# Editing a minibinder against a Pam3 gp18 domain protein

The target is a Bacillales protein containing a cyanophage baseplate Pam3 plug gp18 domain.

Target sequence: MHIEIIKEEIPYRFEMELAKELFTFEVHYNKRYDFFTIGIEKDGQVIVVGEKVVLDSPLFYALNDKRLPKVTITPKDNSGSETRITFENLGETVLLEIGGLL

Starting 77-residue binder: MIKVKKFKHSITITIPVKDKDEARELGDNQADILAEYGYPPKAYALIYTTYDEEKGEAKIRYYFNPENANEEDEELQ

A model of the two together, with the target as the first chain:
Amino acid sequence: MHIEIIKEEIPYRFEMELAKELFTFEVHYNKRYDFFTIGIEKDGQVIVVGEKVVLDSPLFYALNDKRLPKVTITPKDNSGSETRITFENLGETVLLEIGGLL
Amino acid sequence: MIKVKKFKHSITITIPVKDKDEARELGDNQADILAEYGYPPKAYALIYTTYDEEKGEAKIRYYFNPENANEEDEELQ
């Protein structure tokens, strides 16, 4: 299971239910440095703005905030050859995979 | 006042903001701000901005290596 990013619509916001809790995500792309970011909000509260999406690094895992989703969201390379996330490979060989409950 | 703190595995730039819209703007500009302080983003580095509504602050965090990232990073003198 993964989160689909619509690269042509960036920047955009979307809601998603994860482990029976509703979150708002905000997706941006930094053209100068070629990386995506994802912000997360819950109940009208901004928790993280612009966490850089890094291959194999679970989103938001460095934070001790109880409002964050109780699942993992990890960018994973499904090709075996990618070394970083680029505009071209996100949604192609690299997917944002939702893991088990935390 | 803008504050810069260096940690064992990261740096933090703390910037006063009046609301969540300013925090979002700082997050949108975080890479350029980090670059101005001498930390242009590397491909493997972890970067994010948090907003503390009670304190009226945004914190831009830059971790040199994602594997060492956590909020309890040790501050350097």

The target's site includes a strand running through Val46, Val49, Glu51 and Lys52, the aromatic residues Tyr33 and Phe35, and a loop carrying Ser57 and Leu63. All structures and outcomes here are predictions, with no affinity measurements behind them.

Every edit is in the binder. Each mutant is made from, and compared with, the best design so far, called the template.

## A45S and L46K

Q: What do two polar residues do at the start of binder strand 3?

A: Predicted binding is improved, and this mutant becomes the template. Ser45 keeps alanine's backbone hydrogen bond to target Lys52 and adds another. Leu46 only packs against target Glu51, whereas Lys46 also forms a salt bridge with it and hydrogen-bonds to target Ser57 and the Lys52 backbone. Either edit could be responsible.

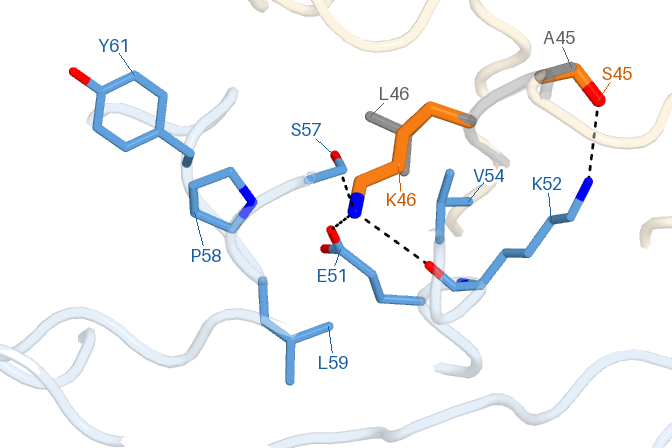
L46K and A45S near target Glu51, Lys52 and Ser57, with old side chains gray, new ones orange and target residues blue. Dashes in these pictures mark polar contacts in a single prediction; only those that persist from model to model count as bonds in the text.

## R24E and E71I

Q: What follows from reversing a charge in helix 1 and removing one from a loop?

A: The pair is predicted to weaken binding. Arg24 forms a salt bridge with target Glu41, while Glu24 faces like charges at target Glu26 and Glu41. Ile71 loses glutamate's contacts with target Ala62, Leu63 and Asn64.

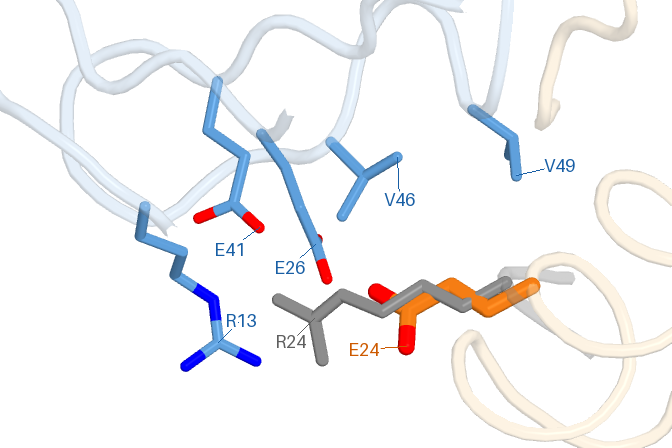
R24E near target Glu26, Glu41 and Val49.

## A23P, R24A and D32E

Q: How does helix 1 take these edits?

A: This mutant is expected to be a weaker binder. Ala24 gives up the bridge to target Glu41, and Glu32 trades aspartate's bridge to target Arg32 for a hydrogen bond to target Asn30. Pro23, like alanine, only grazes the target and may strain the helix.

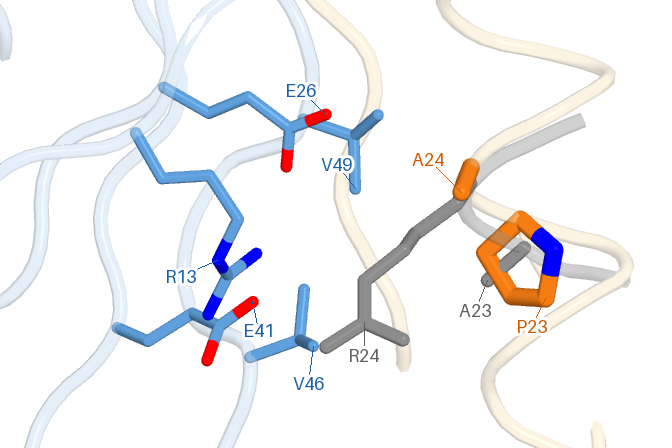
R24A and A23P near target Glu41 and Val49.

## K20I, P66A and E72K

Q: What happens when one helix position and two loop positions change?

A: The combination is predicted to be beneficial and becomes the template. Ile20 loses lysine's hydrogen bond to target Gly44 but still meets target Val46, plausibly a good nonpolar match. Ala66 rests against target Val54, which proline only brushes. Lys72 drops glutamate's bond to target Asn64.

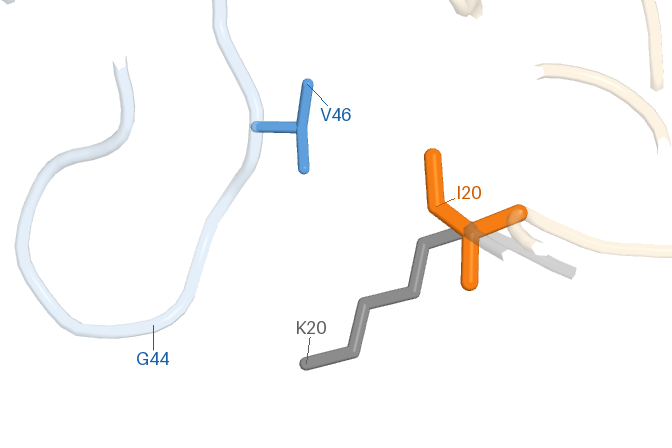
K20I near target Gly44 and Val46.

## K46F, I47W and R61W

Q: How do aromatic rings fare in binder strands 3 and 4?

A: Predicted binding is sharply reduced. The binder shifts, and Phe46 lies against target Phe35 and Lys52, abandoning lysine's polar contacts. Trp47 keeps its backbone pairing with target Lys52, but its side chain moves to target Ala62. Trp61 finds no lasting partner. The added bulk may not fit the original pose.

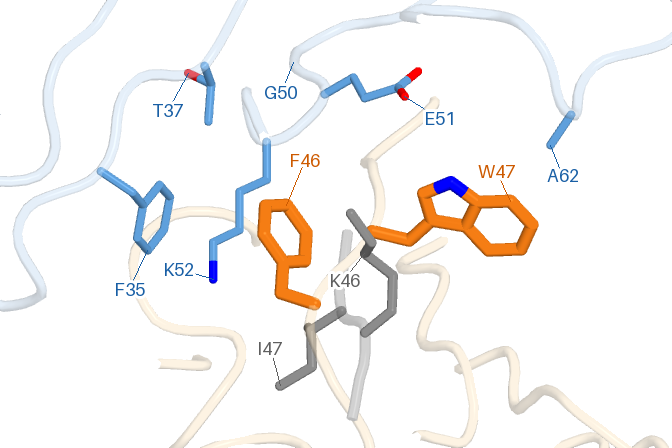
K46F and I47W near target Phe35, Glu51 and Lys52, with the old binder overlaid on the new pose.

## S45A, A69P and K72E

Q: What comes of restoring two starting loop residues and adding a proline?

A: This mutant is expected to be a much weaker binder. Ala45 loses serine's extra bond to target Lys52, Pro69 settles against target Ala62, and position 72 stays without a steady partner. Binder Pro41 also leaves target Phe35. These modest changes do not readily explain so large a drop.

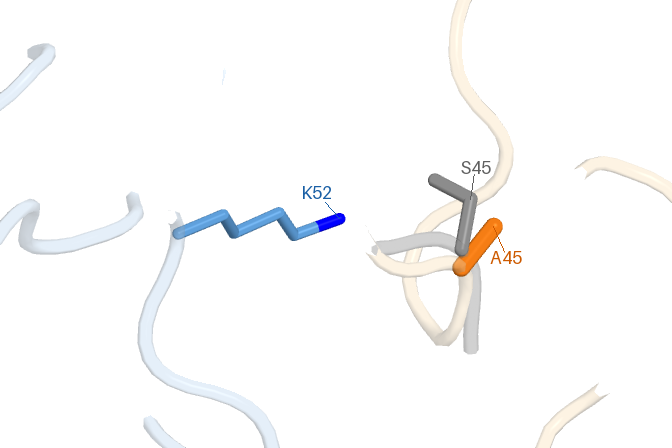
S45A beside target Lys52.

## Q30F and K46Y

Q: What is the effect of a ring in helix 1 and another in strand 3?

A: The edits are predicted to be deleterious. Phe30 exchanges glutamine's hydrogen bond to target Gly50 for packing against target Phe35 and Thr37. Tyr46 hydrogen-bonds to target Glu51 and reaches target Phe60, Tyr61 and Ala62, but loses lysine's bridge and its bonds to target Lys52 and Ser57. The new contacts apparently do not compensate.

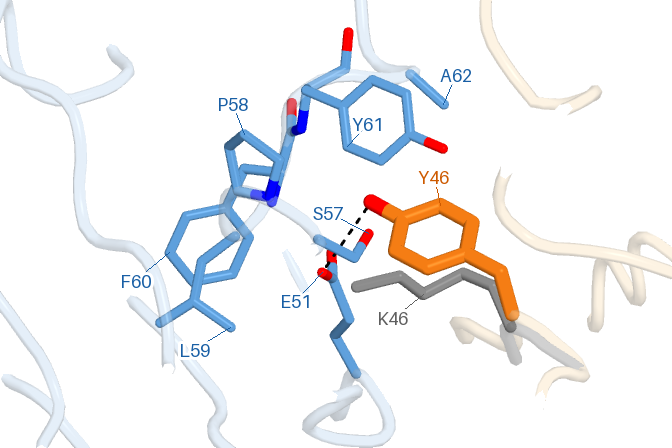
K46Y near target Glu51, Phe60, Tyr61 and Ala62.

## Y44I, R61Q and Y63I

Q: What do smaller side chains do in the loop before strand 3 and in strand 4?

A: Predicted binding is essentially unchanged, so the template stays. Position 44 skims target Val54 either way, Gln61 loses a faint contact with target Leu63, and Ile63 loosens tyrosine's hold on target Ala62. These contacts seem peripheral. Binder Ser45 also loses its extra bond to target Lys52, without evident cost.

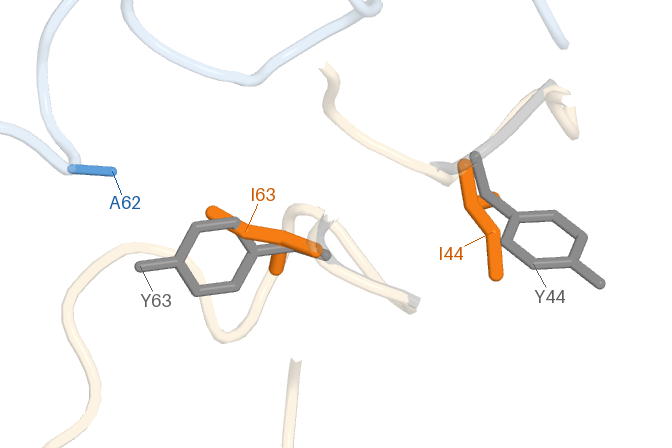
Y44I and Y63I with target Ala62.

## D32E, A35L and P41L

Q: How does the binder respond to edits in helix 1 and the following loop?

A: The set is predicted to be neutral and is not kept. Glu32 loses the bridge to target Arg32, suggesting that it is dispensable. Leu35, like alanine, hardly reaches target Tyr33. Leu41 keeps proline's contact with target Phe35 but leaves Tyr33.

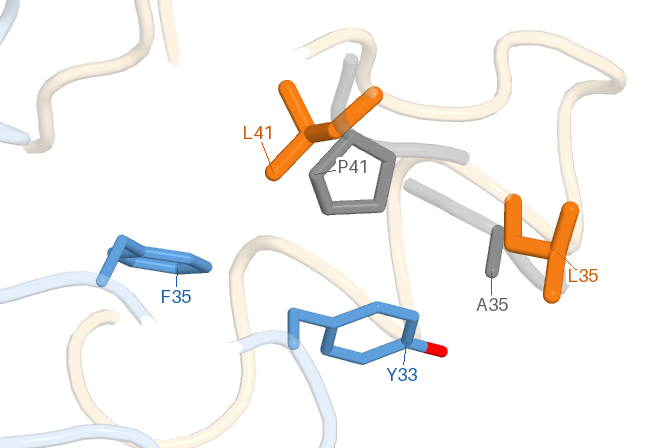
P41L and A35L near target Tyr33 and Phe35.

## A35F, K46Y and T49F

Q: What results from one ring in helix 1 and two in strand 3?

A: They are predicted to weaken binding greatly. Tyr46 again keeps a hydrogen bond to target Glu51 but loses lysine's other polar contacts. Phe49 preserves threonine's backbone pairing with target Val49 and Gly50, and binder Phe35 remains at the fringe of target Tyr33. Position 46 is a suspect, though no mutant isolates it.

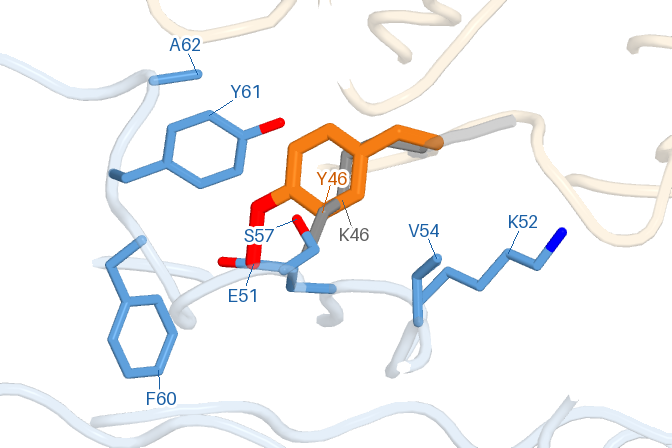
K46Y near target Glu51, Ser57 and Tyr61.

## I20T and K46Q

Q: How do uncharged polar residues behave in helix 1 and strand 3?

A: Predicted binding is about the same, and the template stands. Thr20 still meets target Val46. Gln46 replaces the bridge to target Glu51 with a hydrogen bond and retains the bond to the target Lys52 backbone. A slender hydrogen-bond donor may matter more here than charge.

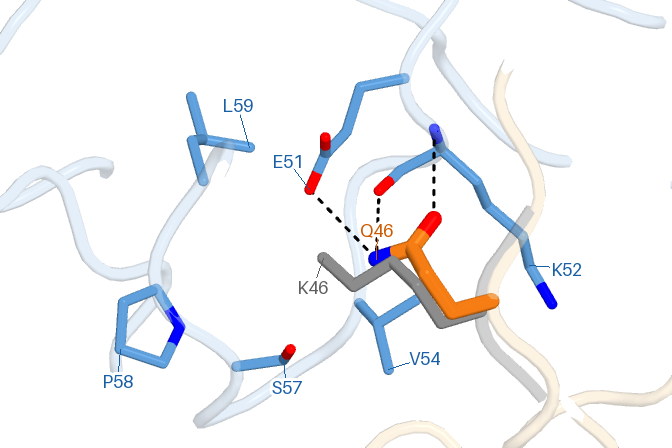
K46Q near target Glu51, Lys52 and Ser57.

## I20D and A66M

Q: What about an acid in helix 1 and a longer side chain in a loop?

A: Predicted binding is reduced. Asp20 still touches target Val46, but a carboxylate probably suits that nonpolar neighbor poorly. Met66 extends alanine's contact with target Val54 to Ser57, so crowding is also possible.

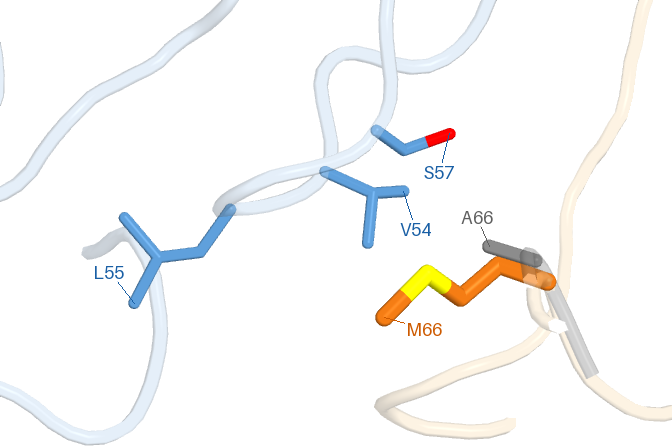
A66M near target Val54, Leu55 and Ser57.

## G27A, I47L and Q77L

Q: What do nonpolar edits do in helix 1, strand 3 and the tail?

A: They are predicted to be neutral and are left behind. Ala27 closes glycine's gap to target Val49. Leu47 keeps isoleucine's contacts with target Lys52 and adds target Phe35. Position 77 stays clear of the target. The extra packing brings no apparent gain.

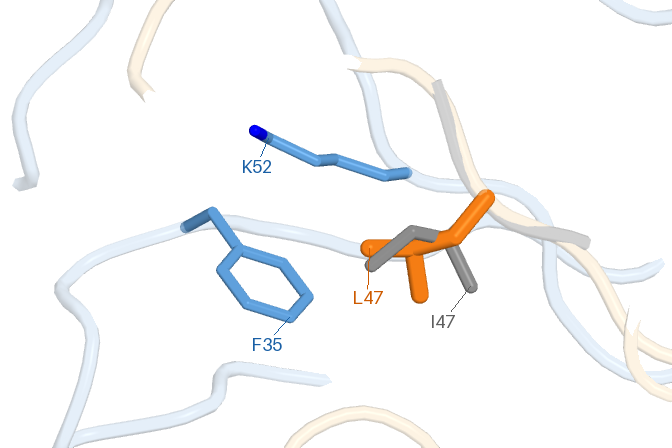
I47L near target Phe35 and Lys52.

## S45D and K46H

Q: How do aspartate and histidine fare at the start of strand 3?

A: This mutant is expected to be a far weaker binder. Asp45 retains only the backbone bond to target Lys52, forming no salt bridge. His46 loses lysine's polar contacts and scarcely reaches target Glu51 or Ser57, perhaps because it is shorter and stiffer.

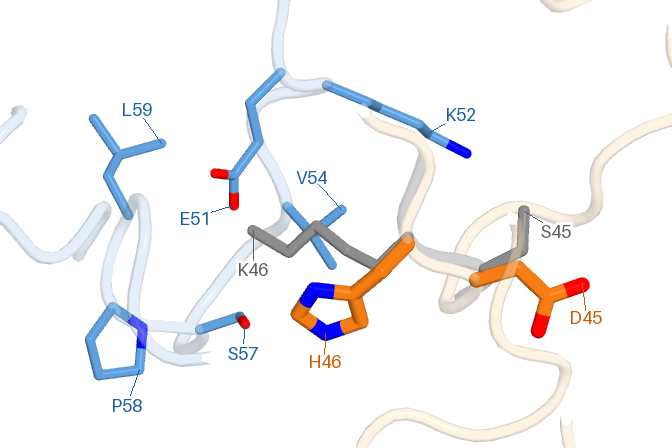
K46H and S45D near target Glu51, Lys52 and Ser57.

## I20M and R61V

Q: What follows from methionine in helix 1 and valine in strand 4?

A: Predicted binding is roughly unchanged, leaving the template in place. Met20 keeps isoleucine's contact with target Val46 and adds target Gln45. Val61 loses arginine's slight contact with target Leu63. Both positions seem to allow some variety.

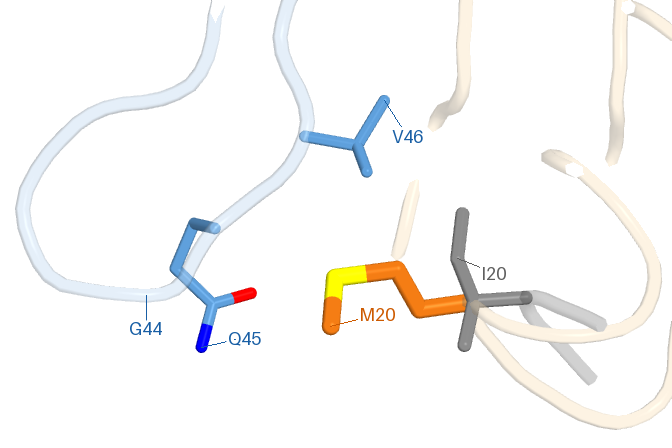
I20M near target Gln45 and Val46.

## A43P, Y48I and T49I

Q: What do a loop proline and two isoleucines in strand 3 do?

A: They are predicted to strengthen binding, and this mutant becomes the template. Pro43, like alanine, rests against target Arg84. Ile48 keeps tyrosine's contacts with target Glu51 and Leu63 but leaves Ala62. Ile49 preserves threonine's pairing with target Val49 and Gly50. The contacts change little, so the gain may come from a stiffer loop or better nonpolar fit.

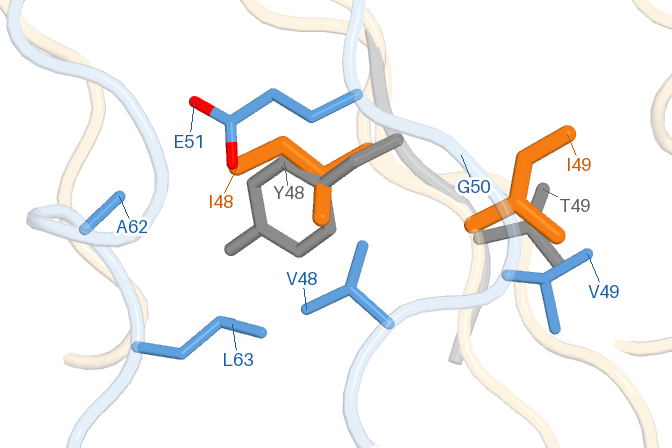
Y48I and T49I near target Val49, Glu51 and Leu63.

## The resulting design

The best design carries K20I, A43P, A45S, L46K, Y48I, T49I, P66A and E72K. It is expected to be a much stronger binder than the start, and its interface is modelled with confidence.

Final sequence: MIKVKKFKHSITITIPVKDIDEARELGDNQADILAEYGYPPKPYSKIIITYDEEKGEAKIRYYFNAENANEKDEELQ

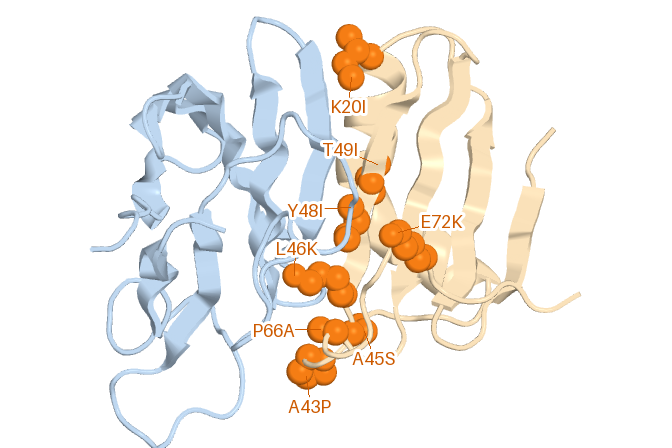
The final complex, with the target pale blue, the binder pale orange and the changed side chains as orange spheres.

## What this target wants

The predictions favor a binder strand that pairs with target Val49, Gly50 and Lys52, with aliphatic side chains at binder positions 47 to 49. Binder position 46 appears to need a slender polar residue, lysine or glutamine, facing target Glu51, preferably with serine at 45.

Around that strand, they favor binder Arg24 against target Glu41, Glu71 along the target's Leu63 loop, an uncharged residue at 20 against target Val46, and nonpolar contact with target Phe35.

They argue against rings at binder position 46, acids at 20, 24 or 45, and proline at 23. Because edits always come in groups, each single-position preference remains an inference.